Student: The target is a helix-turn-helix domain-containing protein from Eubacterium, possibly just one domain of it.

Its sequence is: MFSDLVRHTQIDTKITQVELAEKLGIAQGHLSRDLKKDDFKESRMREIAEALGCELVIELRPKSTES

The starting minibinder, 86 residues long, is: HNSFGLSKKELKEYKKIMKKYKPKVIKAKSKKELEKIAKPMIKEVKKELPDEGKKLKKEVMALIAYLDYEDLKYNLIAIANRVIDQ

Predicted structure:
């Protein structure tokens, strides 16, 4: 889910939830609750990705057998 | 100068402290354990780098206030990496 991706991305980008909330212009408690709920619209996911210094990529891959 | 505005000596000391505590954070198995690790970490940073220690304490206490074990662990690792990778 997207919240898990955010958590893992924070390690690589070295951005804490305090910093992320500041970049998004919201209270940390608000961001903490949103991440636990893990029910984001795509536009919000793109805003979060931008604040992390990342590009959001969404893919649909045909189900196939790996070689 | 680095993104913290610290001298080379100050940054080296900050990295040394974070390298000491990062493995302890990784090994921790509860929020209580993470809090017990964070306390001496903040104290050591405040001793060597008073202004950075104040900033660190403020951020870590805010994280503790809202995060459960797993989220707090990830965020403390992010803090350590932010320093170490300078």
């Amino acid at each position: 889910m997207f919240s898990d991706l955010v958590r893992h991305t924070q390690i690589d980008t070295k951005i804490t939830q305090v910093e992320l909330a500041e970049k998004l212009g919201i209270a940390q408690g608000h961001l903490s609750r949103d991440l636990k709920k893990d029910d984001f619209k795509e536009s919000r996911m793109r805003e979060i990705a931008e604040a992390l210094g990342c590009e959001l990529v969404i893919e649909l891959r045909p189900k196939s057998t790996e070689s | 100068h680095n993104s913290f505005g610290l001298s080379k000596k100050e940054l080296k000391e900050y990295k040394k402290i974070m390298k000491k505590y990062k493995p302890k954070v990784i090994k921790a198995k509860s929020k209580k354990e993470l809090e017990k690790i964070a306390k001496p970490m903040i104290k050591e940073v405040k001793k060597e780098l008073p202004d950075e220690g104040k900033k660190l304490k403020k951020e870590v206490m805010a994280l503790i206030a809202y995060l459960d074990y797993e989220d707090l662990k990830y965020n403390l690792i992010a803090i350590a990496n932010r320093v170490i990778d300078q």

What is the site like?

Tutor: It spans the target's helical residues R7, H8, Q10, I11, Q17, V18, E19, Q28, G29, L31, S32, L35 and K36, plus loop residues K14, I15 and T16. Every structure and outcome here is a computer prediction of binding, not a measurement.

Student: What do the binder mutations A62N and D85E do in the first round?

Tutor: The variant ranks worse, so the start remains the running best. Helix 3 gains an amide and helix 4 a longer acid. Neither design can be placed reliably on the target, so contacts offer no explanation.

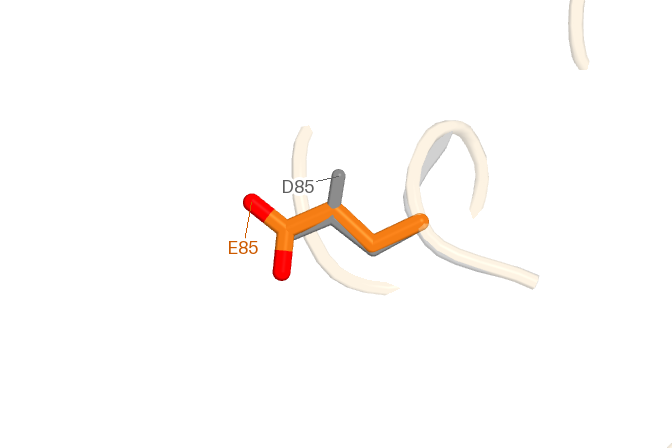
D85E, with the old binder laid onto the new pose and no target residue near enough to draw; close-ups show old side chains in gray, new ones in orange and target residues in blue. Here and below, any dashes link polar atoms that lie close in one sampled model; only those that persist from model to model count as bonds in the text.

Student: And E59S with L67E?

Tutor: That ranks worse than the start. Helix 3 loses an acid, while a greasy loop residue becomes acidic. The binding position stays uncertain, and so does the cause.

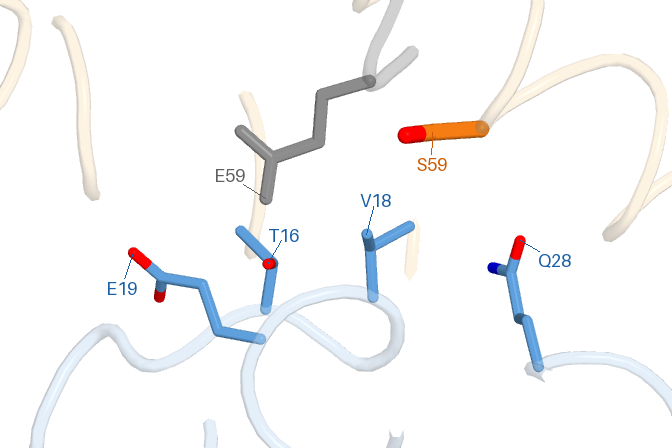
E59S beside target T16, V18, E19 and Q28.

Student: What about I77K and N81K?

Tutor: This pair ranks worse too. It adds two positive charges to helix 4, but there is no dependable pose to show what they meet.

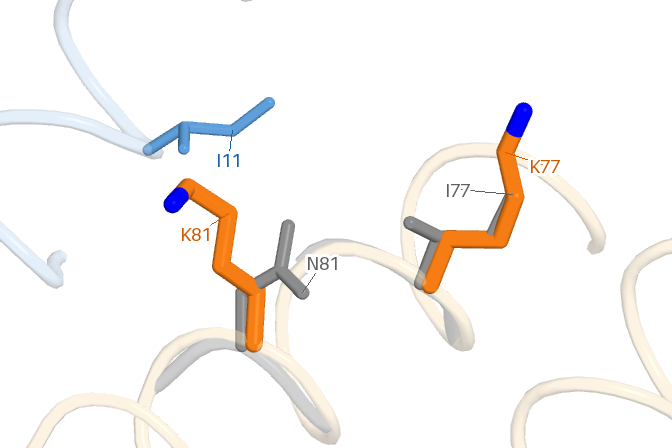
N81K and I77K near target I11, with the old binder laid onto the new pose.

Student: How do L63H and Y74D fare?

Tutor: They rank worse than the start. A leucine in helix 3 turns polar, and an aromatic ring in helix 4 becomes a small acid. Again, no contacts can be trusted.

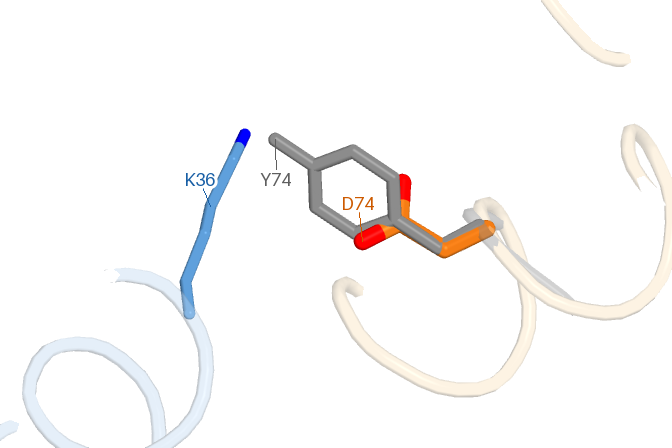
Y74D near target K36, with the old binder superimposed on the new pose.

Student: What happens with P40G and D71E?

Tutor: The design ranks better and becomes the running best. It now has a credible pose, where E71 in helix 4 lies against target R7 and forms salt bridges with R7 and K36. The binder's G40, in helix 2, makes no lasting contact. The longer acid may help reach those positive charges, but either mutation could be responsible.

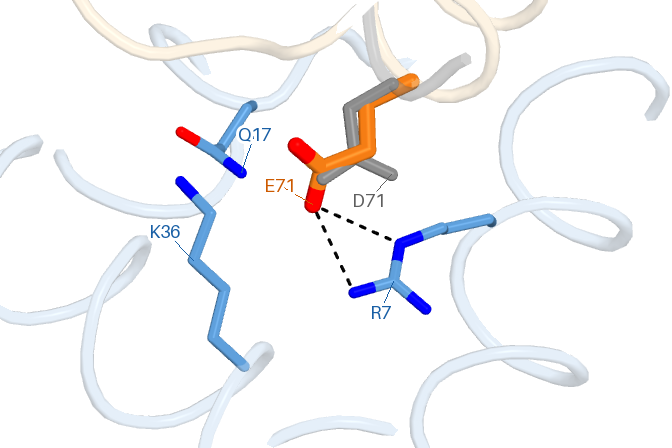
D71E with target R7, Q17 and K36.

Student: And L67F with E70I?

Tutor: These rank far better, and both are carried forward. In the binder's loop, L67 only grazes target Q17, whereas F67 rests against Q17, Q28 and S32. In helix 4, E70 has no stable partner, but I70 leans on target R7. The broad ring and branched hydrocarbon plausibly cover more surface, though their contributions can't be separated.

Elsewhere, binder D68 gains a salt bridge to target K36, and the binder's Y66 backbone and E71 gain hydrogen bonds to target S32 and Q17, respectively. Binder A62 loses its backbone hydrogen bond to Q28, and L63 leaves T16 and Q17.

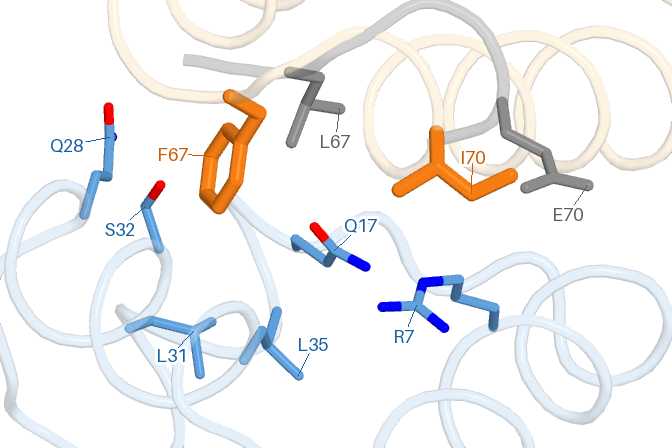
L67F and E70I among target R7, Q17, Q28 and S32.

Student: What comes of E59A and D85G?

Tutor: The result ranks worse. In helix 3, E59 hydrogen-bonds to target T16 and touches T16 and V18; in helix 4, D85 forms a salt bridge with target K14. Neither small replacement keeps these contacts, and binder A78 loses target Q10. Removing E59 should ease repulsion from the target's nearby E19, but the losses apparently outweigh that.

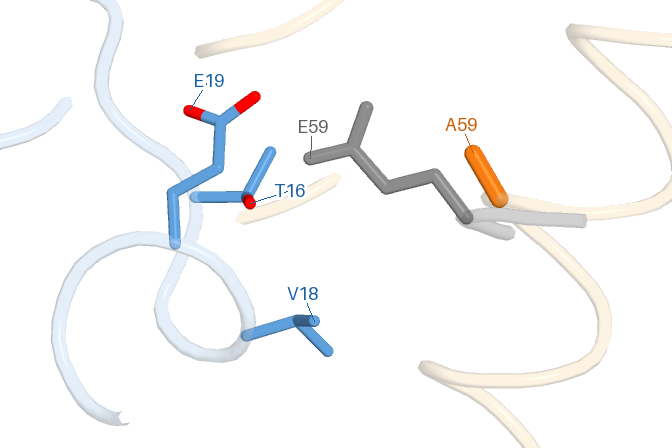
E59A beside target T16, V18 and E19.

Student: How about D68E and I77T?

Tutor: They rank far worse, with no reliable pose. In the running best, loop residue D68 pairs with target K36, and I77 in helix 4 touches target I11. The longer acid may fit poorly, or threonine may weaken a hydrophobic contact.

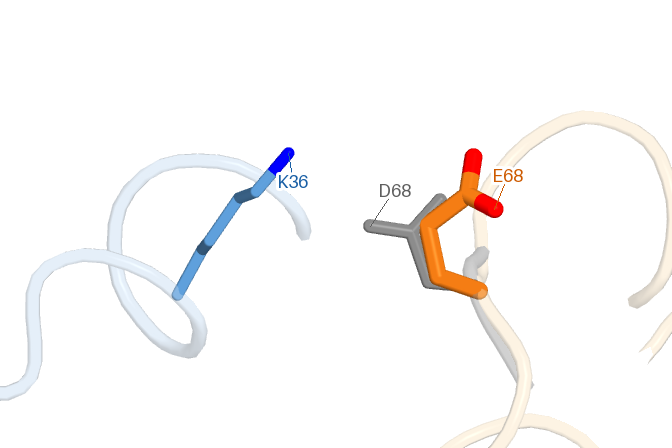
D68E near target K36, with the variant laid onto the earlier design's pose.

Student: And I64F with R82K?

Tutor: That round ranks far worse. In helix 4, K82 keeps arginine's contact with target K14 and salt bridge with E19, but loses its hydrogen bond to the K14 backbone. Binder E59 also stops packing against target T16 and V18. Arginine's forked tip may matter beyond its charge. However, the bulkier F64 could disturb helix 3, even though neither residue at 64 steadily touches the target.

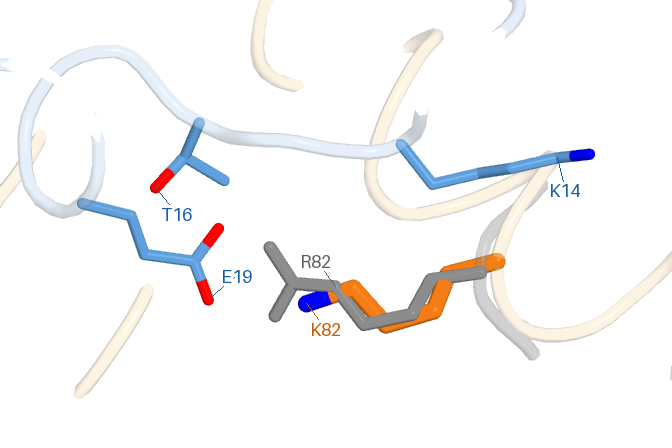
R82K with target K14, T16 and E19.

Student: What do D51E and F67S give?

Tutor: A design that ranks far worse and cannot be placed with confidence. D51, in helix 3, has no regular target partner, so the likelier cause is losing the F67 ring from target Q17, Q28 and S32. Serine is too small to cover that patch.

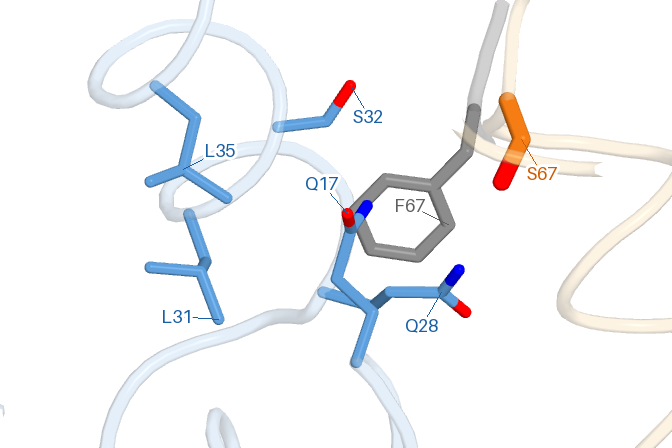
F67S among target Q17, Q28, L31, S32 and L35.

Student: What about F67H and E71Y?

Tutor: These also rank far worse, and the pose becomes uncertain. Histidine keeps a ring at 67, but a smaller, more polar one. Binder E71 touches target R7, Q17 and L35, with a salt bridge to R7 and a hydrogen bond to Q17, and tyrosine lacks its charge. Either change might hurt.

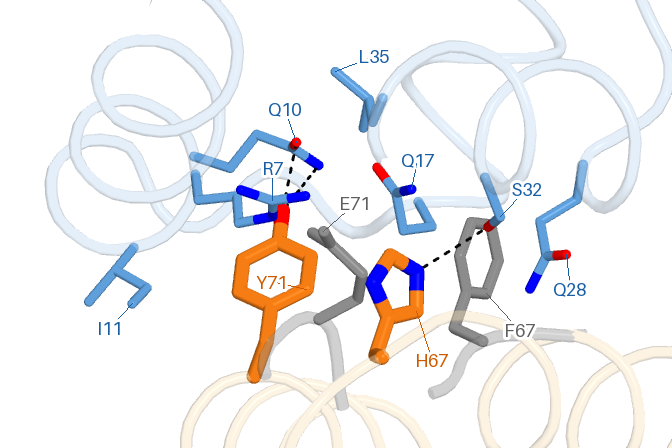
E71Y and F67H with target residues including R7, Q17, Q28 and L35.

Student: How do Y74L and I77R compare?

Tutor: They rank far worse than the running best. In helix 4, Y74 lies across target R7, H8 and I11 and hydrogen-bonds to H8, which leucine's side chain cannot do. Arginine puts a charge where I77 meets the target's hydrophobic I11. Both are plausible causes, but the variant has no trustworthy pose.

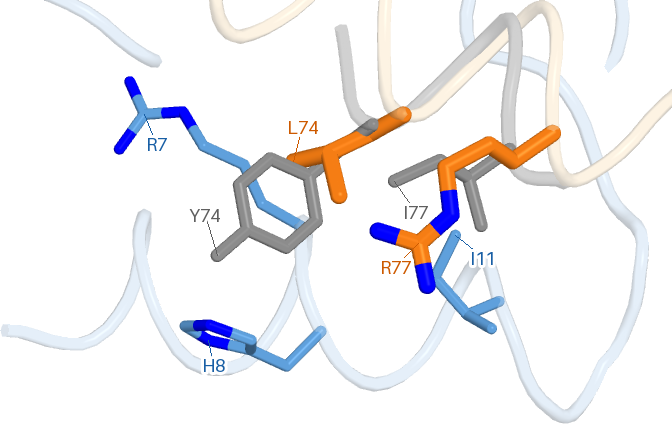
Y74L and I77R beside target R7, H8 and I11.

Student: And E71D with I79V?

Tutor: This pair ranks far better and becomes the running best. D71, the starting residue restored, keeps the salt bridge to target R7 and hydrogen bond to Q17 but no longer touches L35. Also in helix 4, I79 presses on target T16, while the smaller V79 only brushes it. Binder L63 regains T16 as N75 loses it.

Shorter side chains may let the helices settle differently, but the contacts don't clearly explain so large a gain. Since opposite swaps at 71 each accompany an improvement, neither acid is shown to be superior.

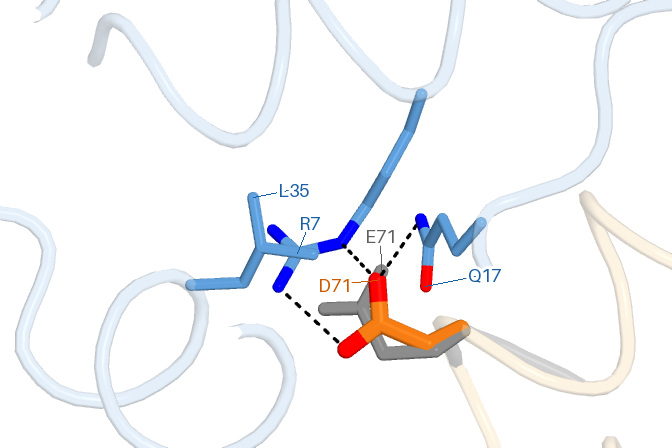
E71D with target R7, Q17 and L35.

Student: What follows from Y66R and R82F?

Tutor: The variant ranks far worse, leaving its placement unresolved. Y66, in helix 3, rests on target Q28 and bonds to S32 through its backbone. Arginine could keep that bond but lacks the ring. Phenylalanine at 82 can supply neither the salt bridge to target E19 nor the hydrogen bond to K14, which may be costly.

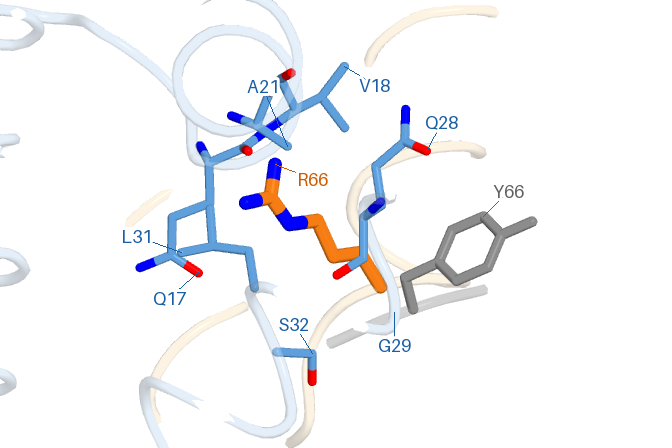
Y66R near target Q28, G29 and S32, with the variant laid onto the earlier design's pose.

Student: How about D68Q and D71Y?

Tutor: Together they rank far worse, without a dependable pose. They remove the acids that pair with target K36 and R7, suggesting that this positive patch favors negative partners.

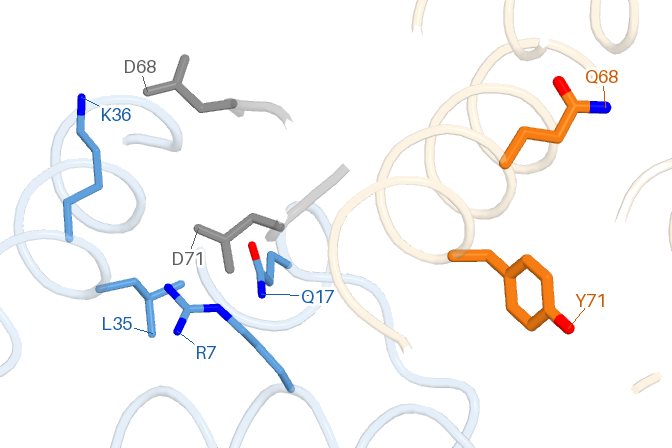
D71Y and D68Q near target R7, Q17, L35 and K36, with the variant superimposed on the earlier design's pose.

Student: And F67Q with N75H?

Tutor: That ranks far worse, again with no reliable placement. Glutamine removes the loop's aromatic ring. N75, in helix 4, hydrogen-bonds to target Q10 and to both the side chain and backbone of Q17, a network that bulkier histidine may not reproduce.

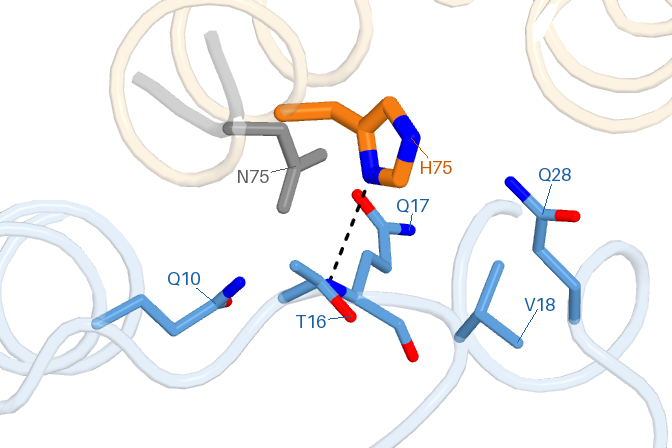
N75H among target Q10, T16, Q17, V18 and Q28.

Student: Which design is best overall?

Tutor: The one from round thirteen, carrying P40G, L67F, E70I and I79V. It ranks far better than the start, and its predicted interface is confident.

Its sequence is: HNSFGLSKKELKEYKKIMKKYKPKVIKAKSKKELEKIAKGMIKEVKKELPDEGKKLKKEVMALIAYFDYIDLKYNLIAVANRVIDQ

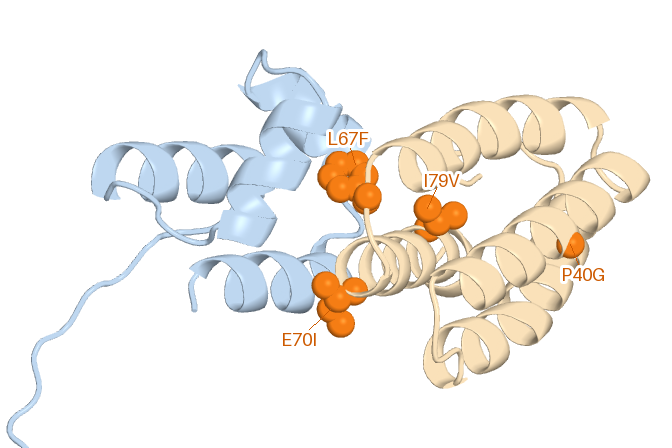
The whole final complex, with the target pale blue, the binder pale orange and side chains that differ from the start as orange spheres.

Student: So what does this target want from a binder?

Tutor: The predictions favor aromatic packing surrounded by matched charges and hydrogen bonds. Binder F67 covers target Q17, Q28 and S32, Y74 covers R7, H8 and I11, and Y66 meets Q28. Smaller hydrophobic binder residues fill in: I70 against R7, L63 against T16 and V18, and A78 against Q10 and K14.

They also favor acids at binder positions 68, 71 and 85, facing target K36, R7 and K14, and arginine at 82, reaching E19 and the K14 backbone. The binder's compact N75 amide bonds to Q10 and Q17, its E59 to T16, and its N81 to the I11 backbone.

The changes to avoid are small or polar residues at 67, removing those acids, lengthening D68, and replacing Y74, N75 or R82. Because every round pairs two mutations, each single-position preference remains an inference.